# An antibody Fv against an SDR family oxidoreductase

The target is an SDR family NAD(P)-dependent oxidoreductase from Pseudomonadota.

Target sequence: MPRILITGTSSGFGRAIVAQFLDRGWEVIATMRNPSAEGLPVSDNLRLMPLDVTDADSIAAAVAEAGLSAA

Starting Fv, numbered sequentially along each chain: VH: QVQLKESGPGLVAPSQSLSITCTVSGFSLTYNLDHWVRQPPGKGLEWLGVIWYDGNTAYNSALMSRLSINRDNSKSQVFLKLNSLQTDDTAIYYCARNSSEIQAGMAYWGQGTLVTVSA VL: DIQMTQSPASLSASVGETVTITCRASENIRKFLAWYQHKQGKSPQLLVYNANNLLEGVPSRFSGSGSGTQFSLKINSLQPEDFGSYYCQHFYRSPLTFGGGTKLEIK

Predicted structure:
């Protein structure tokens, strides 16, 4: 199952992108500064993660988590 | 194999609170989603809410002021609490779980527990 | 909230007939839809997931179709065990509303 990390997923546009990838059978890591499931599909293939694009440690943590199943 | 079983009070008086426990057994390595669903007598299925493995929740908007869902991962238990009971909260209550390969669908269901709200 | 309009509300049919049950969503839910069978005295059982995928163990006479706002469950060559109630449910966003149900009865 392919996996994608998507930023900006608290917006209407970002939510639509998440839904599109889930609909296509992807595992989706949806990132936002303060994670919330509001407006997103309810699926085991959706993971929510915090991401602050201005914080290098936050970016590193999100990328590491996204890569755990990339093999 | 995954099994779910609800345990509830049976009979509860109006204005009190309902608490139901869903115990999940069987092997699971994944981050699963657990739902609560009810069916009042003679009526259809009503989705109540969902809880993620990490404790995030989403609720039926009509009930969210009275409803909370919690989980204890160490005991493989999910809890439903519904406050300020009325007689129309009488229903069979089910817990259900998604499968990790299913985007839309609850593949595993408990047997259900009847809760009667009566003076 | 996304409303799910399921029709017909009840349906009478004979063993061996083919029936179709429909669900209409009030907005585009892509393929985030499931179909369930619910017989009295039993728990609901998932039949179709992601609009058109048949769950393993469900008889092949069941099939789901549709995307967007229009969805159908088709049951070919009805068997005695197929009578009961059927529900659609969307998973597009909270709340995950069910359709109103279809009661399938023996004619």
């Amino acid at each position: 199952m392919p996996r994608i990390l998507i930023t900006g997923t608290s917006s209407g546009f970002g939510r639509a992108i998440v839904a599109q990838f889930l609909d296509r059978g992807w595992e989706v890591i949806a990132t936002m500064r303060n994670p919330s499931a509001e407006g997103l599909p309810v699926s085991d293939n959706l993971r929510l993660m915090p991401l602050d694009v201005t914080d290098a440690d936050s970016i590193a943590a999100a990328v590491a988590e996204a890569g755990l199943s990339a093999a | 194999q995954v099994q779910l079983k609800e345990s509830g009070p049976g009979l509860v008086a109006p204005s009190q609170s309902l608490s139901i426990t869903c115990t999940v057994s069987g092997f699971s390595l994944t981050y699963n989603l657990d739902h609560w669903v009810r069916q009042p007598p003679g009526k259809g299925l009503e989705w109540l809410g969902v809880i993620w493995y990490d404790g995030n929740t989403a609720y039926n908007s009509a009930l969210m002021s009275r409803l909370s869902i919690n989980r204890d991962n160490s005991k493989s238990q999910v809890f439903l609490k519904l406050n300020s009971l009325q007689t129309d909260d009488t229903a069979i209550y089910y817990c259900a779980r998604n499968s990790s390969e299913i985007q839309a669908g609850m593949a595993y269901w408990g047997q259900g527990t009847l809760v009667t709200v009566s003076a | 909230d996304i409303q799910m309009t399921q029709s017909p509300a009840s349906l009478s049919a004979s063993v061996g007939e083919t029936v179709t049950i429909t669900c209409r969503a009030s907005e585009n839910i892509r393929k985030f839809l499931a179909w369930y069978q619910h017989k009295q005295g039993k728990s609901p059982q998932l039949l179709v997931y992601n609009a058109n995928n048949l769950l393993e163990g469900v008889p092949s006479r069941f099939s789901g179709s549709g995307s967007g706002t229009q969805f159908s469950l088709k049951i070919n060559s009805l068997q005695p065990e197929d009578f009961g109630s059927y529900y659609c449910q969307h998973f597009y966003r909270s709340p995950l509303t069910f359709g109103g149900g279809t009661k399938l009865e023996i004619k």

Every structure and binding effect here is inferred by computation, not observed in an experiment.

## The heavy chain and the V42–D44 loop

The first candidate carries H:N98S in CDR-H3 (H: and L: mark the antibody's heavy and light chains; target residues have no prefix). It comes out ahead of the starting design in the prediction.

The asparagine only grazes V42, S43 and D44, whereas the serine hydrogen-bonds to D44, as does the neighbouring H:S99 backbone. Some packing is lost elsewhere, at H:Q103 and L:F32, but a short hydroxyl side chain seems to suit this aspartate. We keep the substitution, and this design becomes the incumbent, the best so far.

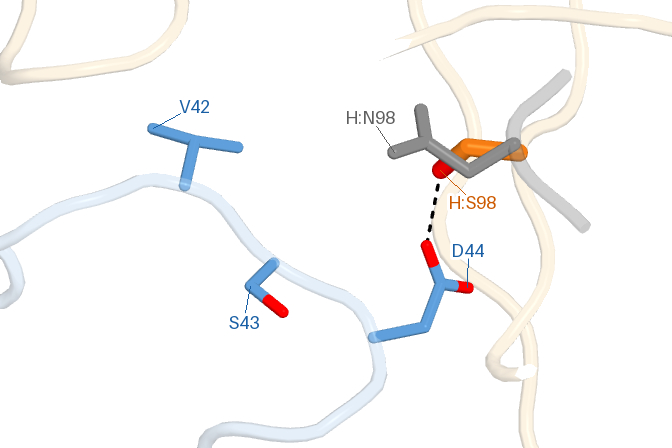
H:N98S beside V42, S43 and D44, with the old side chain gray, the new one orange and target residues blue. Throughout, dashed lines are the polar contacts of just the one model drawn; a bond that most other predictions lack is treated as absent in the text.

Next come H:N32V and H:L33T together, in CDR-H1. The pair comes out far behind in the prediction, with no reliable binding pose. In the incumbent, H:N32 hardly reaches D44, while H:L33 packs against S43 and D44 and hydrogen-bonds to D44 through its backbone. Two β-branched residues may distort this loop, but we cannot assign the loss to either.

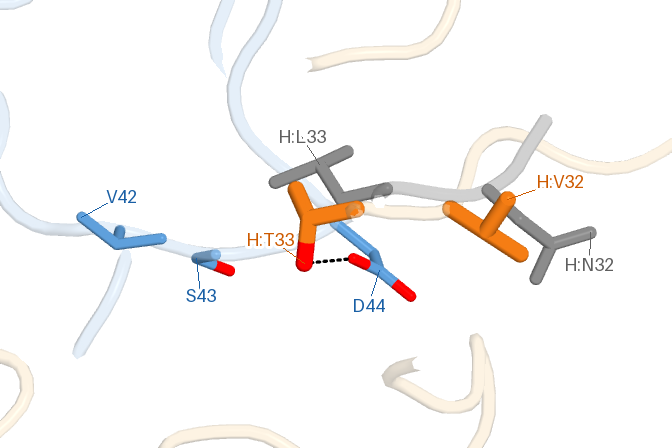
H:N32V and H:L33T near V42, S43 and D44.

With H:W52L, in CDR-H2, the prediction puts the candidate far behind. The tryptophan rests on A37 and V42 and hydrogen-bonds to the backbone of L46. Leucine has neither the broad ring nor its NH donor, which may be why no convincing complex emerges.

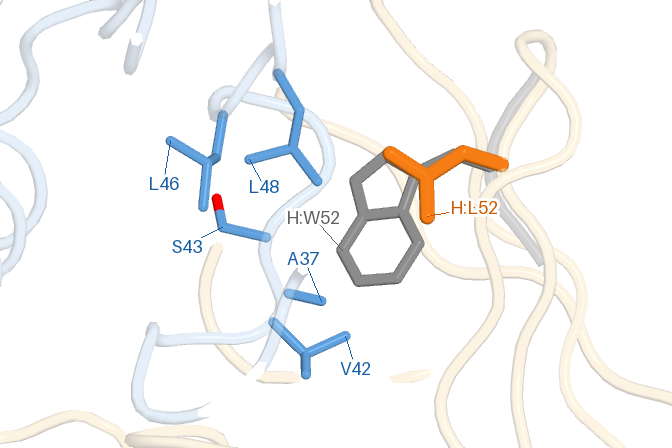
H:W52L, laid onto the incumbent's pose, with A37, V42, S43, L46 and L48.

## The light-chain aromatics

L:F91I, in CDR-L3, lands far behind in the prediction, and the Fv cannot be placed with confidence. The phenylalanine shares a backbone-to-backbone hydrogen bond with V42. Isoleucine could in principle make that bond too, so the contact alone does not explain the loss. Perhaps the side chain helps hold the backbone in position.

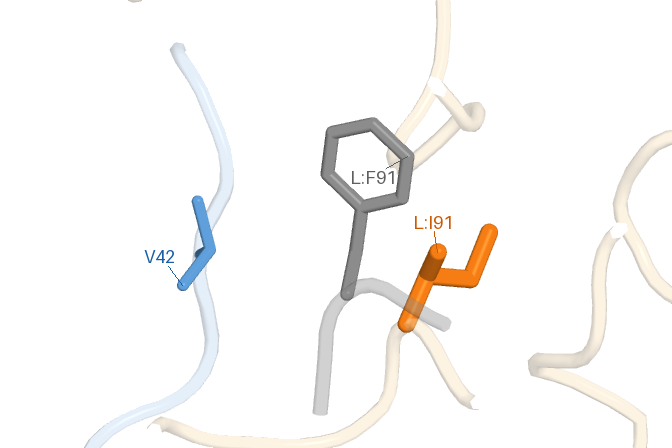
L:F91I next to V42.

Moving to CDR-L1, we try L:F32D, which comes out far behind in the prediction and yields no dependable pose. The ring lies across L22 and D23 of the target's helix and P41 of its loop. Aspartate removes that nonpolar surface and would bring a negative charge near D23, and both changes plausibly hurt.

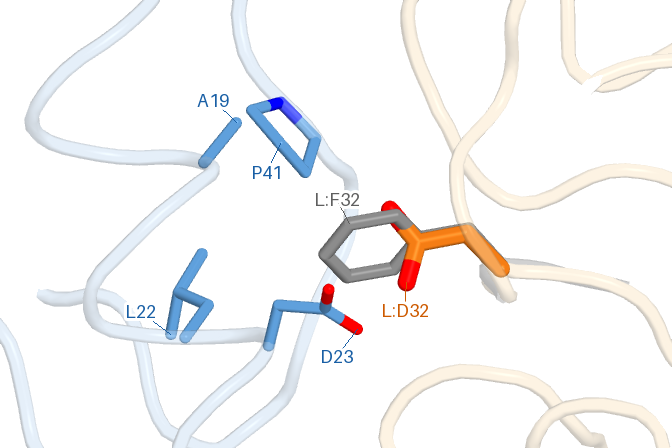
L:F32D, laid onto the incumbent's pose, with A19, L22, D23 and P41.

## Around the V42–R47 stretch

The next candidate combines H:S100R in CDR-H3 with L:L96A in CDR-L3, and it comes out ahead in the prediction.

The serine offers a backbone hydrogen bond to N45. Arginine keeps it, adds another hydrogen bond to N45, packs against D44 and forms a salt bridge with E27. Meanwhile, shortening L:L96 to alanine nearly removes its contact with V42, and H:L33 now packs on that valine. This comparison alone cannot tell us which substitution matters. Both pass into the new incumbent.

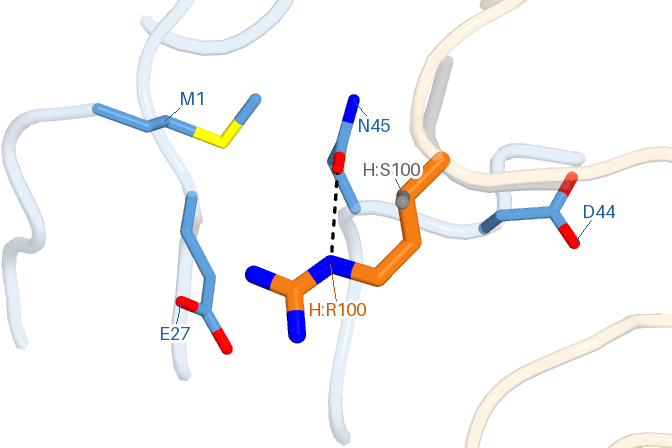
H:S100R with M1, E27, D44 and N45.

H:Y31S, in CDR-H1, comes out level in the prediction. The tyrosine's packing against R47 disappears, and the serine merely brushes D44. That packing apparently contributes little. With nothing gained, the incumbent stays.

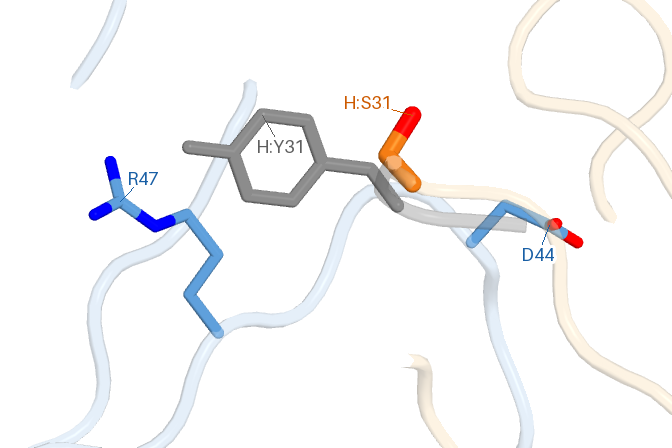
H:Y31S with D44 and R47.

Now take L:A96Y, for which the prediction is far behind the incumbent's. The alanine sits just within reach of V42, and with tyrosine there is no trustworthy pose. The likely reason is crowding: this spot accepts leucine and alanine, but may have no room for a rigid aromatic ring.

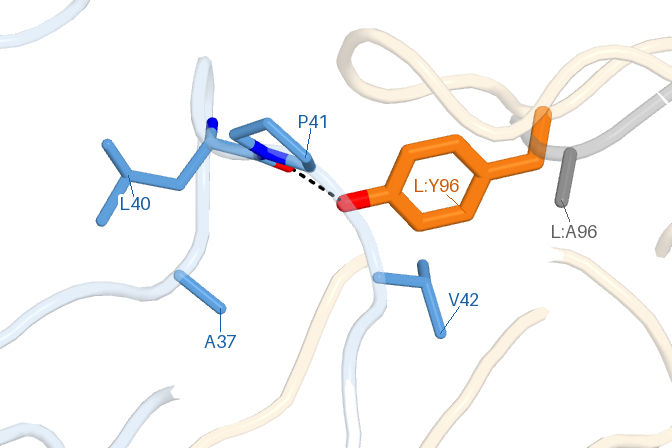
L:A96Y facing A37, L40, P41 and V42.

H:S98I comes out behind in the prediction. Isoleucine packs against D44 but cannot replace the serine's hydrogen bond. Its neighbours suffer too: H:S99 loses its backbone bond to D44, and H:R100 loses its packing on D44 and one bond to N45. A bulky nonpolar group seems to unsettle this polar network, so serine remains.

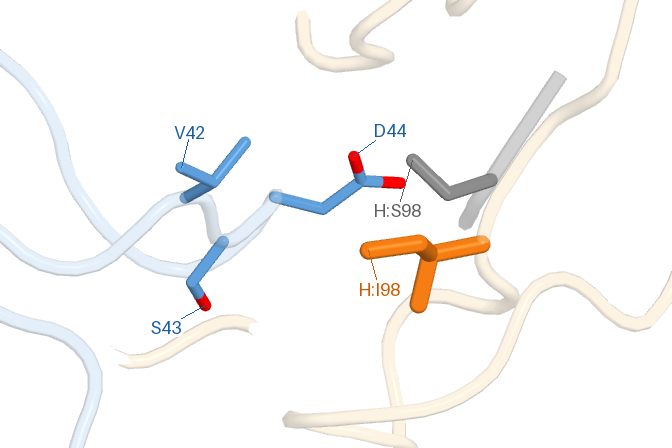
H:S98I beside V42, S43 and D44.

With H:Y31Q, the candidate draws level with the incumbent in the prediction and is not kept. Like serine, glutamine gives up R47 and scarcely meets D44. Three quite different side chains fare alike here, which suggests a tolerant position.

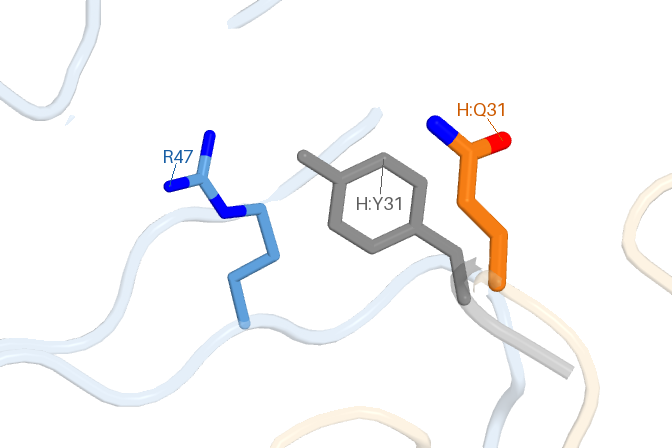
H:Y31Q near R47.

H:R100S restores the original serine, and it comes out about even in the prediction. The E27 salt bridge, the packing on D44 and the extra bond to N45 all go, leaving the backbone bond to N45.

This candidate still carries L:A96, so it separates the earlier pair: that gain appears to come mainly from L:L96A. The arginine's contacts may be offset by the cost of ordering a long side chain and stripping water from its charge. The incumbent, with arginine, stays.

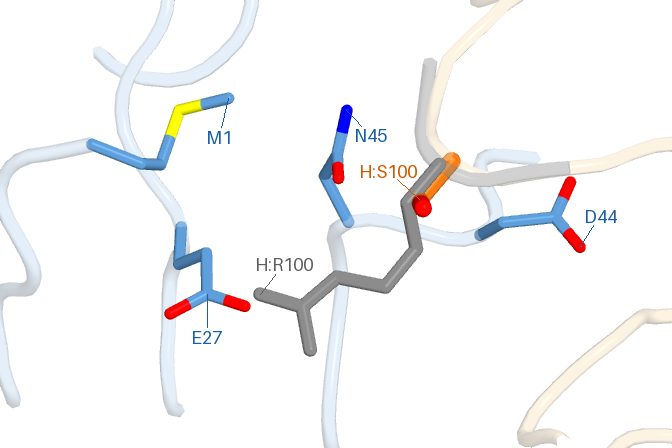
H:R100S with M1, E27, D44 and N45.

## CDR-H3 and the light-chain loops

Together, H:R100G and L:F32L come out far behind in the prediction, without a credible pose. Glycine removes the side chain that reaches E27, D44 and N45, and may loosen CDR-H3. Leucine replaces the ring covering A19, L22, D23 and P41. Since serine is tolerated at H:100 and aspartate is not at L:32, we might suspect the lost ring, but neither of these substitutions is tested alone.

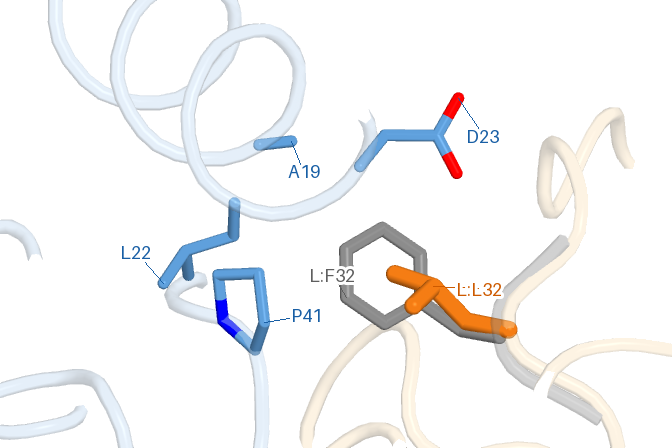
L:F32L, laid onto the incumbent's pose, with A19, L22, D23 and P41.

For L:F91L, the prediction places the candidate behind, though by less than with isoleucine. Leucine keeps both the backbone hydrogen bond and the packing that phenylalanine has with V42 in this incumbent. The contacts therefore do not explain the difference. Both aliphatic replacements lose ground, so the ring's shape may matter.

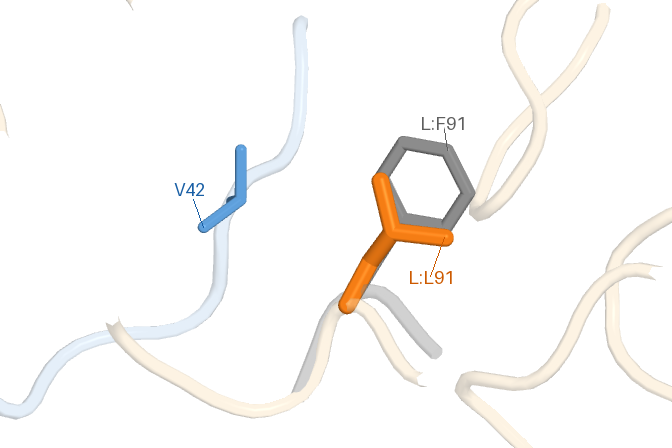
L:F91L next to V42.

H:Q103E, in CDR-H3, comes out neither ahead nor behind in the prediction. The glutamine only skims L22 and N45 in the incumbent, while glutamate hydrogen-bonds to S43 and N45. Placing a charge against an already acidic region may cancel what those bonds bring. We stay with glutamine.

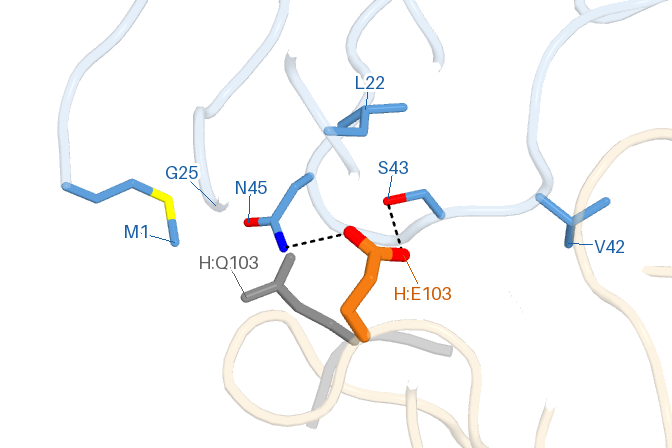
H:Q103E with M1, L22, G25, V42, S43 and N45.

## The helix face and the L48 strand

In CDR-L1, L:R30L comes out ahead in the prediction. Arginine packs along A19, Q20 and D23 and hydrogen-bonds to Q20. Leucine gives up the bond but keeps the packing. Next door, L:K31 gains a salt bridge with D23 and a hydrogen bond to its backbone.

One reading is that a compact nonpolar side chain covers this helix face well enough, while letting the lysine engage the aspartate. This candidate becomes the incumbent.

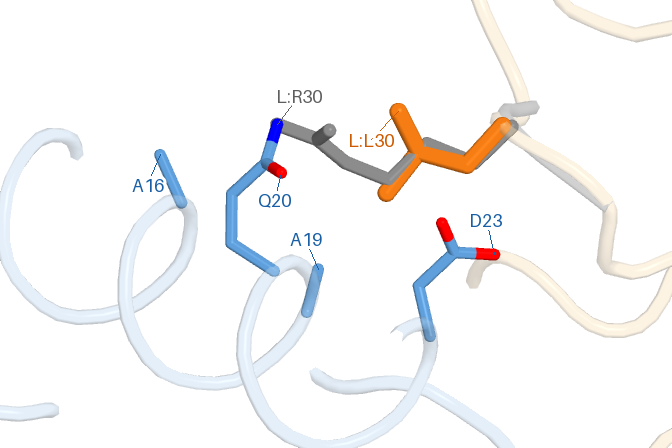
L:R30L against A16, A19, Q20 and D23.

H:N56H, in CDR-H2, comes out on a par with that design in the prediction. Asparagine and histidine both pack against L48, and the ring brings no new interaction. The incumbent is unchanged.

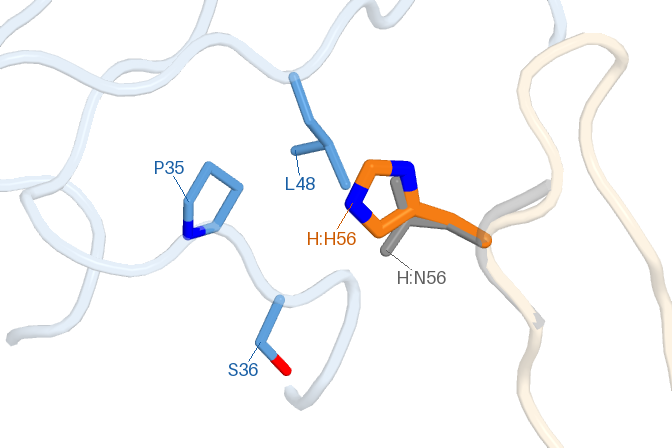
H:N56H with P35, S36 and L48.

## The whole interface

The best design overall carries H:N98S, H:S100R, L:L96A and L:R30L. It comes out far ahead of the starting Fv in the prediction, with a confidently modelled interface.

Its sequence is: VH: QVQLKESGPGLVAPSQSLSITCTVSGFSLTYNLDHWVRQPPGKGLEWLGVIWYDGNTAYNSALMSRLSINRDNSKSQVFLKLNSLQTDDTAIYYCARSSREIQAGMAYWGQGTLVTVSA VL: DIQMTQSPASLSASVGETVTITCRASENILKFLAWYQHKQGKSPQLLVYNANNLLEGVPSRFSGSGSGTQFSLKINSLQPEDFGSYYCQHFYRSPATFGGGTKLEIK

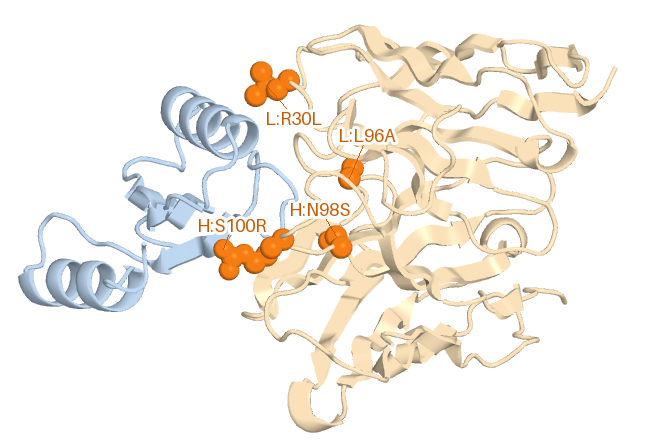
The whole complex, with the target pale blue, the binder pale orange and the side chains that differ from the start as orange spheres.

So what does this target want from a binder? The predictions favor a close fit around the V42–N45 loop. V42 is surrounded by H:L33, H:V50 and L:F91, with a small residue preferred at L:96. D44 takes hydrogen bonds from a serine at H:98 and from the backbones of H:L33 and H:S99.

They also favor keeping three aromatics: H:W52 against A37, L:F91 at V42, and L:F32 between the helix and P41. Along the A19–D23 helix face, the preferred arrangement is leucine at L:30 beside a lysine at L:31 that pairs with D23.

There is latitude at H:31, H:56, H:100 and H:103, where the single substitutions tried change the prediction little, even when hydrogen bonds or a salt bridge come and go.

The predictions argue against a large ring at L:96, a bulky nonpolar residue at H:98, an acid at L:32, aliphatic replacements for H:W52 or L:F91, and the paired β-branched substitutions at H:32 and H:33.